# Reading a minibinder's interface with transketolase 2

The target is bacterial transketolase 2, possibly just one domain of it, and the binder is a 91-residue miniprotein.

Target sequence: MNNIEIEKLIKISYEIRKDVINMLAKAGSGHLGGSLGMADIFTVLYFNELKHDPLQPDWELRDRVIVSNGHIAPVWYATLSNAGYFSKKELFSLRQFGSRLQGHPSRLSGLPGIESSSGSLGQGLSVAVGMALAAKFFQSNYRVFCLMGDGELQEGNVWEAFMSAGHYKLANLLAIVDRNRLQIDGNTEEVMSIEPLKNKIIDFNWNVLECDGNDIKDILRCFKSVSWSQKPTCVIANTVMGRGVKSIENDHLWHGKAPNNEEAINFLIELKDYYTKFLVNN

Starting binder: DDFLNNKNLKNMSEEEVLKEVEKLAKEFFGSVEVSSDGKEYVFKVKEDLDVTIEFEGDEIEVEVSDGEFFSHHKSGGEALRLIRKILKHLQ

The site is a helical surface, with target Y14, K18, N22, K26 and F92 in one part and the stretch from N261 to D273 in another. All structures and binding changes here come from computation, not measurement. Each trial is built on the running best and compared with it, and mutations always refer to the binder.

## Trial 1: F69->L

The sequence containing F69->L is predicted to bind far more loosely. F69, on binder strand 5, rests against target I265, L268 and I269. Leucine leaves the complex without a reliable placement, suggesting that this greasy patch needs the broad ring. F69 stays.

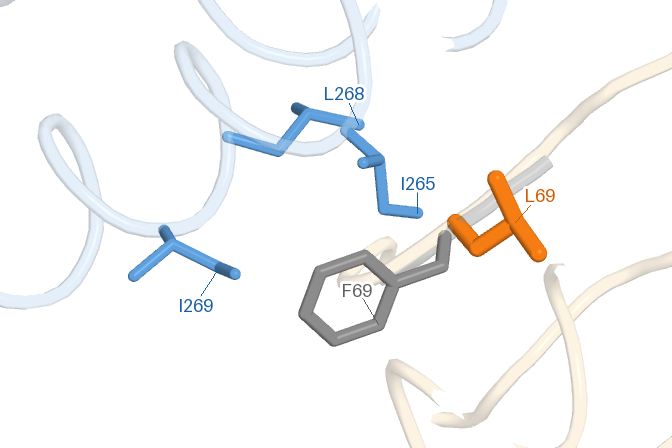
F69->L beside target I265, L268 and I269, with the old side chain gray, the new one orange and target residues blue. The close-ups each come from a single predicted structure, whose polar contacts are dashed; the description keeps to bonds found in a majority of the models.

## Trial 2: F69->M and I86->H

Here's what F69->M with I86->H does: it sharply lowers predicted affinity. Both original side chains touch target I265, I86 from binder helix 3, and the mutant cannot be docked with any certainty. Losing the ring or adding polarity could be responsible. Neither is kept.

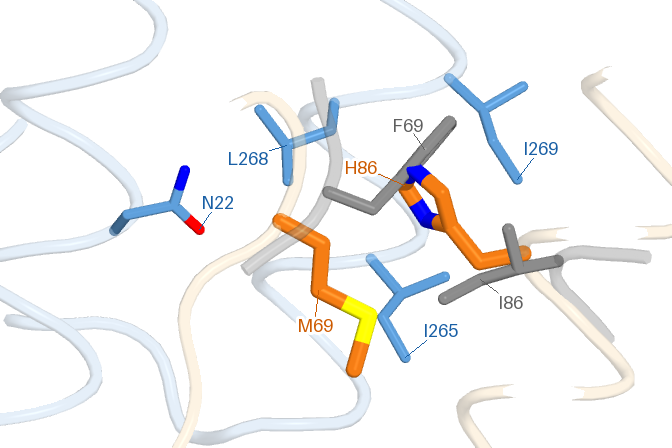
F69->M and I86->H near target N22, I265, L268 and I269.

## Trial 3: E68->S

Taken on its own, E68->S appears roughly binding-neutral in the model. On strand 5, E68 hydrogen-bonds to target Y14 and forms a salt bridge with K272. Serine only grazes Y14, K18 and L268, so the glutamate's interactions seem to bring little net benefit. E68 remains.

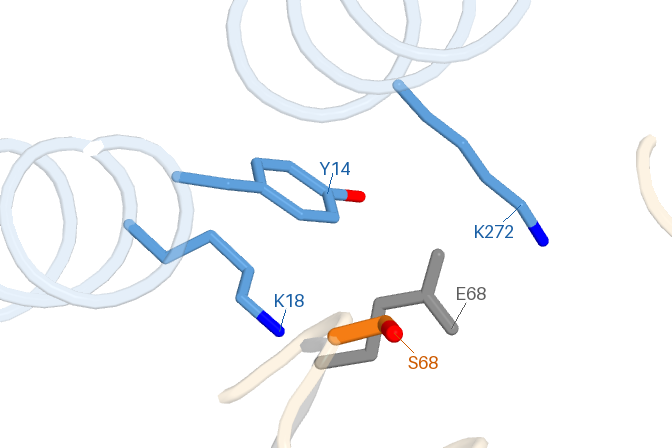
E68->S with target Y14, K18 and K272.

## Trial 4: E78->K

The sequence carrying E78->K is expected to bind much more weakly. E78, on helix 3, only brushes target N261, yet reversing its charge leaves no dependable binding arrangement. So light a contact doesn't explain the loss. The mutation is dropped.

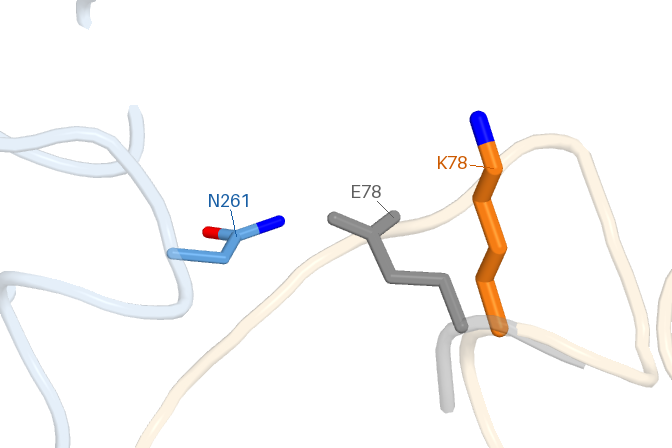
E78->K next to target N261.

## Trial 5: E78->F

As for E78->F, it lowers computed affinity steeply. An uncharged ring near target N261 also leaves the docking uncertain, so positive charge cannot be the whole problem. The glutamate stays, perhaps serving a role its contacts don't show.

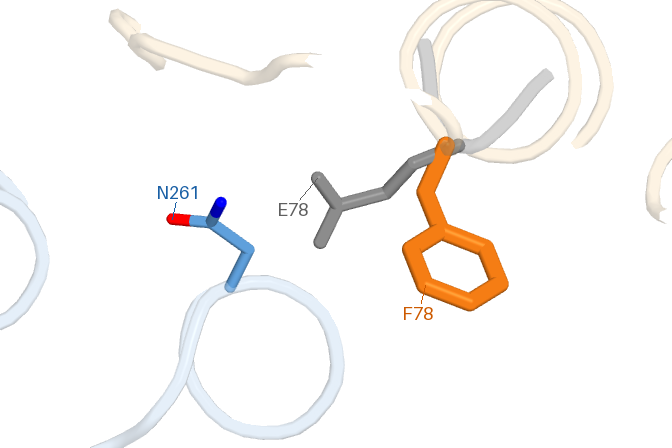
E78->F next to target N261.

## Trial 6: L82->G and H89->Y

Taken together, L82->G and H89->Y appear to favor binding in the model. Both lie on helix 3. Glycine gives up nearly all of leucine's contact with target N261, E262 and I265. Tyrosine keeps histidine's contact with I269 and extends to K272 and D273, hydrogen-bonding to the latter.

Binder F69 also gains target K272, and binder K85 gains I269, while binder H73 loses its hold on N261. The helix may be settling differently, but the credit cannot be split. Both mutations enter the running best.

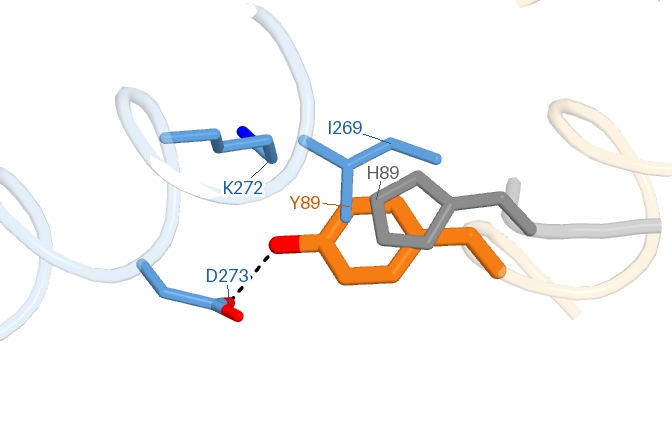
H89->Y with target I269, K272 and D273.

## Trial 7: E68->D

The sequence containing E68->D is predicted to bind more tightly. In this background, glutamate engages only target K272. Aspartate keeps that salt bridge, adds one to K18, and lies against Y14 with a hydrogen bond. The shorter chain probably holds the charge better between the lysines. D68 is carried forward.

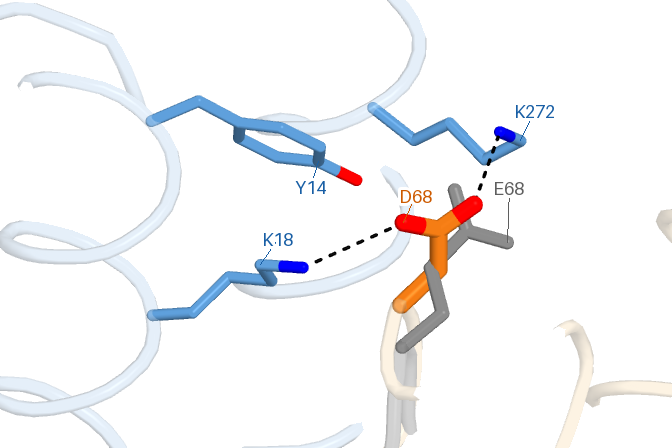
E68->D among target Y14, K18 and K272.

## Trial 8: F69->Y and F70->I

Here's what F69->Y plus F70->I does: it greatly reduces predicted affinity. Y69 retains target L268 and I269 but loses K272. I70, also on strand 5, still meets target N22 and F92 but lacks the backbone hydrogen bond to N22. Binder D68 loses Y14 and comes near the like-charged target E15, hinting at a shifted strand. Both are discarded.

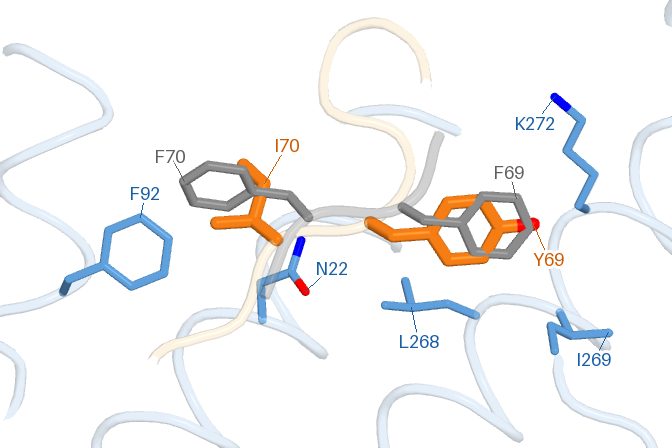
F69->Y and F70->I with target N22, F92, L268, I269 and K272.

## Trial 9: E56->A and D68->A

As a pair, E56->A and D68->A appear to strongly disfavor binding in the model. E56, on strand 3, loses its salt bridge to target K89. A68 merely skims its neighbors, with no way to pair with K18 and K272 or hydrogen-bond to Y14. Either missing acid could matter, and both are retained.

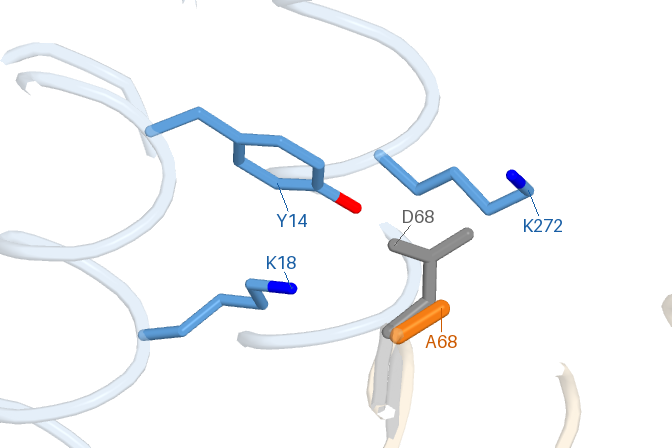
D68->A with target Y14, K18 and K272.

## Trial 10: D68->E and Y89->H

The sequence containing D68->E and Y89->H is expected to bind far more loosely. E68 again reaches only target K272. H89 touches I269 and hydrogen-bonds to D273, but no longer lies against that aspartate. Trial 7 already favors D68, so tyrosine's share is unclear. Neither reversal is kept.

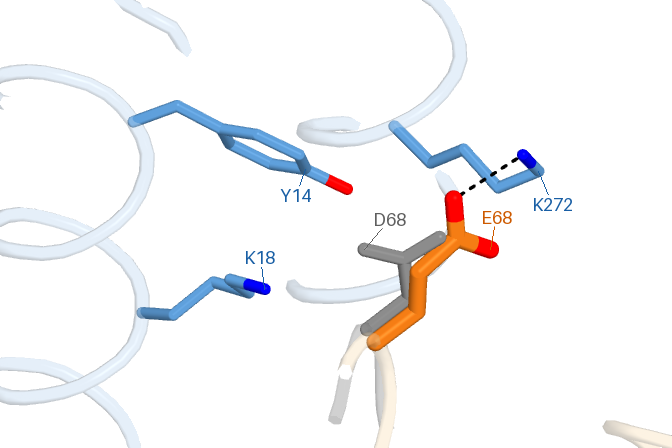
D68->E with target Y14, K18 and K272.

## Trial 11: V51->F and D68->S

Here's the effect of V51->F with D68->S: computed affinity falls sharply. Position 51, on strand 3, has no lasting target contact either way. Serine touches K272 but gives up the salt bridges and the Y14 hydrogen bond. It previously matched glutamate, but now replaces the better-connected aspartate, and F51 might also disturb the fold. Both are dropped.

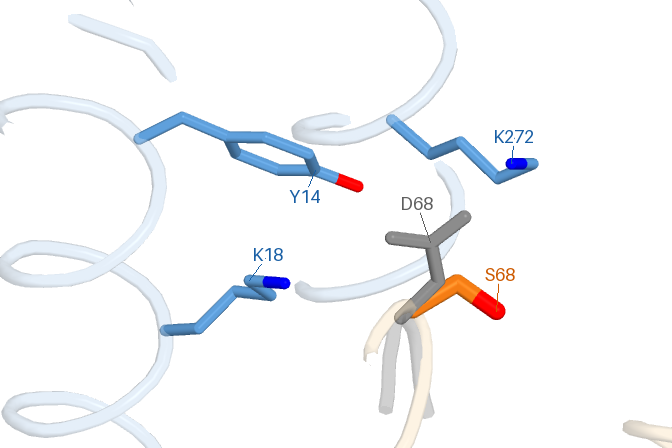
D68->S with target Y14, K18 and K272.

## Trial 12: H73->P

By itself, H73->P appears to favor binding in the model. This loop histidine lightly touches target N261 and I265. Proline just brushes N261, and binder H72 loses its backbone hydrogen bond to that residue. The contacts don't account for the gain, though proline may stiffen the loop in a useful shape. P73 joins the running best.

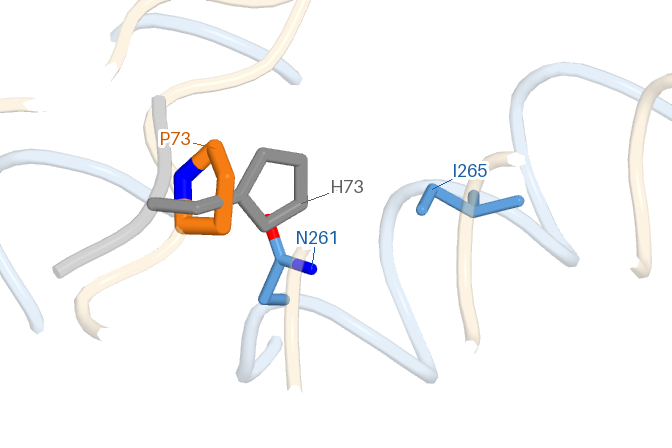
H73->P near target N261 and I265.

## Trial 13: Y89->E

The sequence with Y89->E is predicted to bind more loosely. Glutamate keeps target I269 but loses K272 and D273, hydrogen bond included, and binder D68 sits less snugly against Y14. Tyrosine's reach and its ability to donate a hydrogen bond likely matter, so it stays.

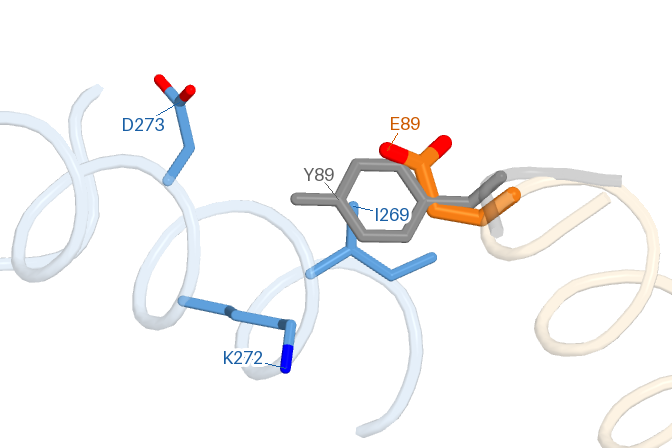
Y89->E with target I269, K272 and D273.

## Trial 14: D68->F and E78->H

Here's what D68->F with E78->H does: it cuts predicted affinity heavily. F68 touches target K272 but supplies neither salt bridges nor a hydrogen bond to Y14. E78 by now rests against target N261, a contact histidine doesn't sustain. Either change could be costly, and neither is adopted.

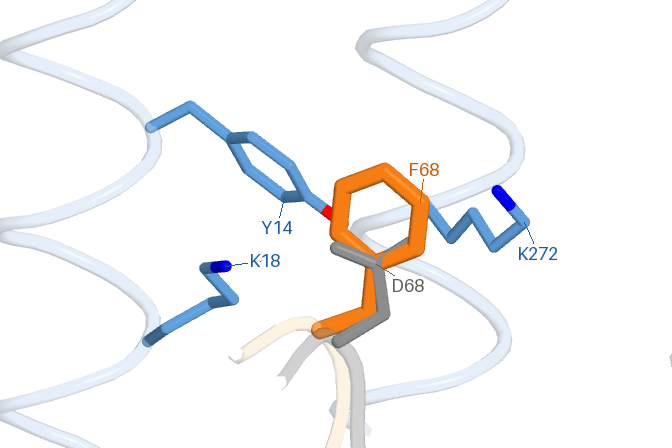
D68->F with target Y14, K18 and K272.

## Trial 15: E78->L and Y89->R

In combination, E78->L and Y89->R appear to strongly disfavor binding in the model. They replace the side chains meeting target N261 and the I269, K272 and D273 cluster. Arginine could in principle pair with D273, but no trustworthy complex emerges to show it. The running best is unchanged.

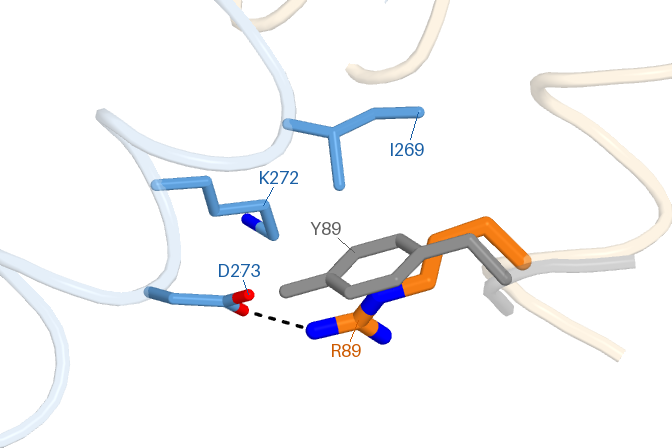
Y89->R with target I269, K272 and D273.

## Trial 16: Y89->L

The sequence containing Y89->L is expected to bind less tightly. Like glutamate, leucine holds only target I269, and binder D68 again loosens against Y14. Since an acid and a hydrophobe fare alike, the likelier cause is the missing ring and hydroxyl. Y89 remains.

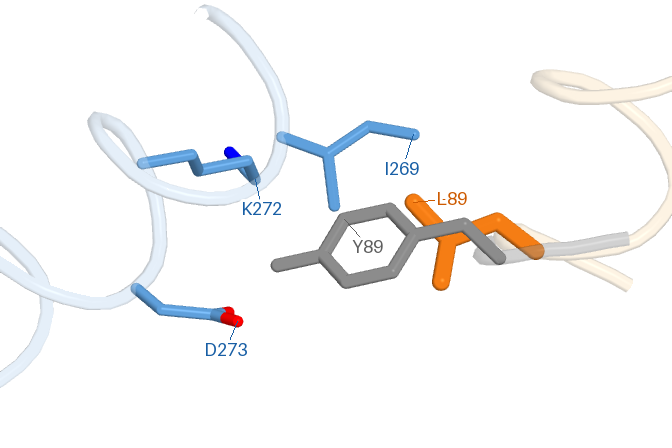
Y89->L with target I269, K272 and D273.

## Trial 17: E78->D and I86->F

As for E78->D with I86->F, the pair lowers predicted affinity greatly. F86 spreads from target I265 onto L268 and I269, but the shorter D78 loses N261, and binder D68 loses Y14. The ring may crowd the patch that binder F69 occupies, though position 78 could equally be responsible. Both are rejected.

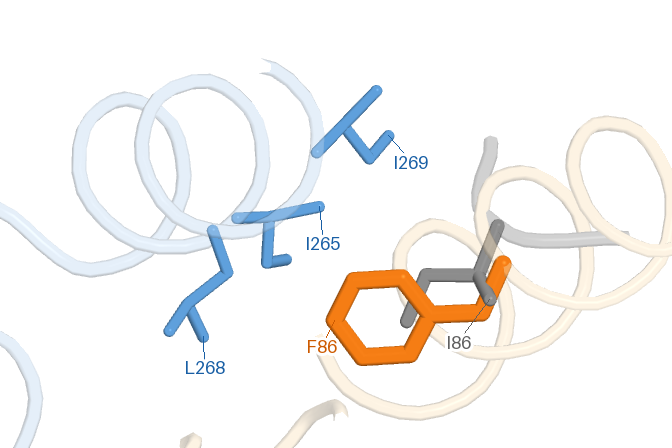
I86->F against target I265, L268 and I269.

## What this target wants from a binder

The best design overall comes from trial 12 and carries E68->D, H73->P, L82->G and H89->Y. Its interface is modelled with confidence, and its predicted binding is far better than the starting binder's.

Final binder: DDFLNNKNLKNMSEEEVLKEVEKLAKEFFGSVEVSSDGKEYVFKVKEDLDVTIEFEGDEIEVEVSDGDFFSHPKSGGEALRGIRKILKYLQ

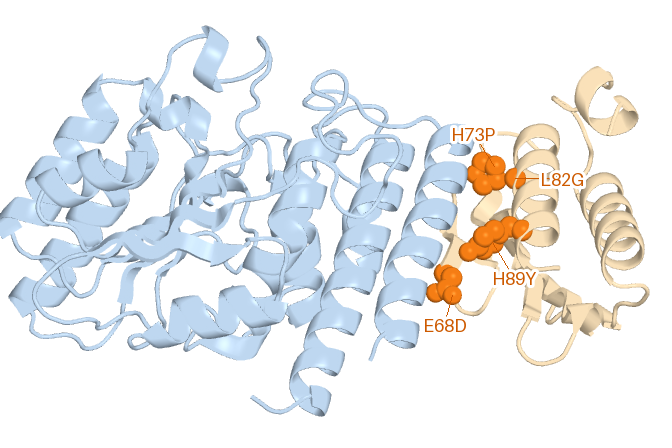
The final complex, with the target pale blue, the binder pale orange and the changed side chains as orange spheres.

The predictions favor hydrophobic cover for target I265, L268 and I269, supplied by binder F69 and I86. Beside that patch, they favor a short acid at binder 68, bridging K18 and K272 while hydrogen-bonding to Y14, and a tyrosine at 89 that reaches D273. They also favor proline at 73 and glutamate at 78, for less obvious reasons. Glycine at 82 is supported only alongside Y89.

Other contacts persist without being tested singly: binder F70 meets target N22 and F92, H72 meets K26 and F92, E59 pairs with K26, and K85 hydrogen-bonds to N266.

The predictions argue against leucine at 69, lengthening or neutralizing D68, replacing E78, and trading Y89 for side chains that reach only target I269.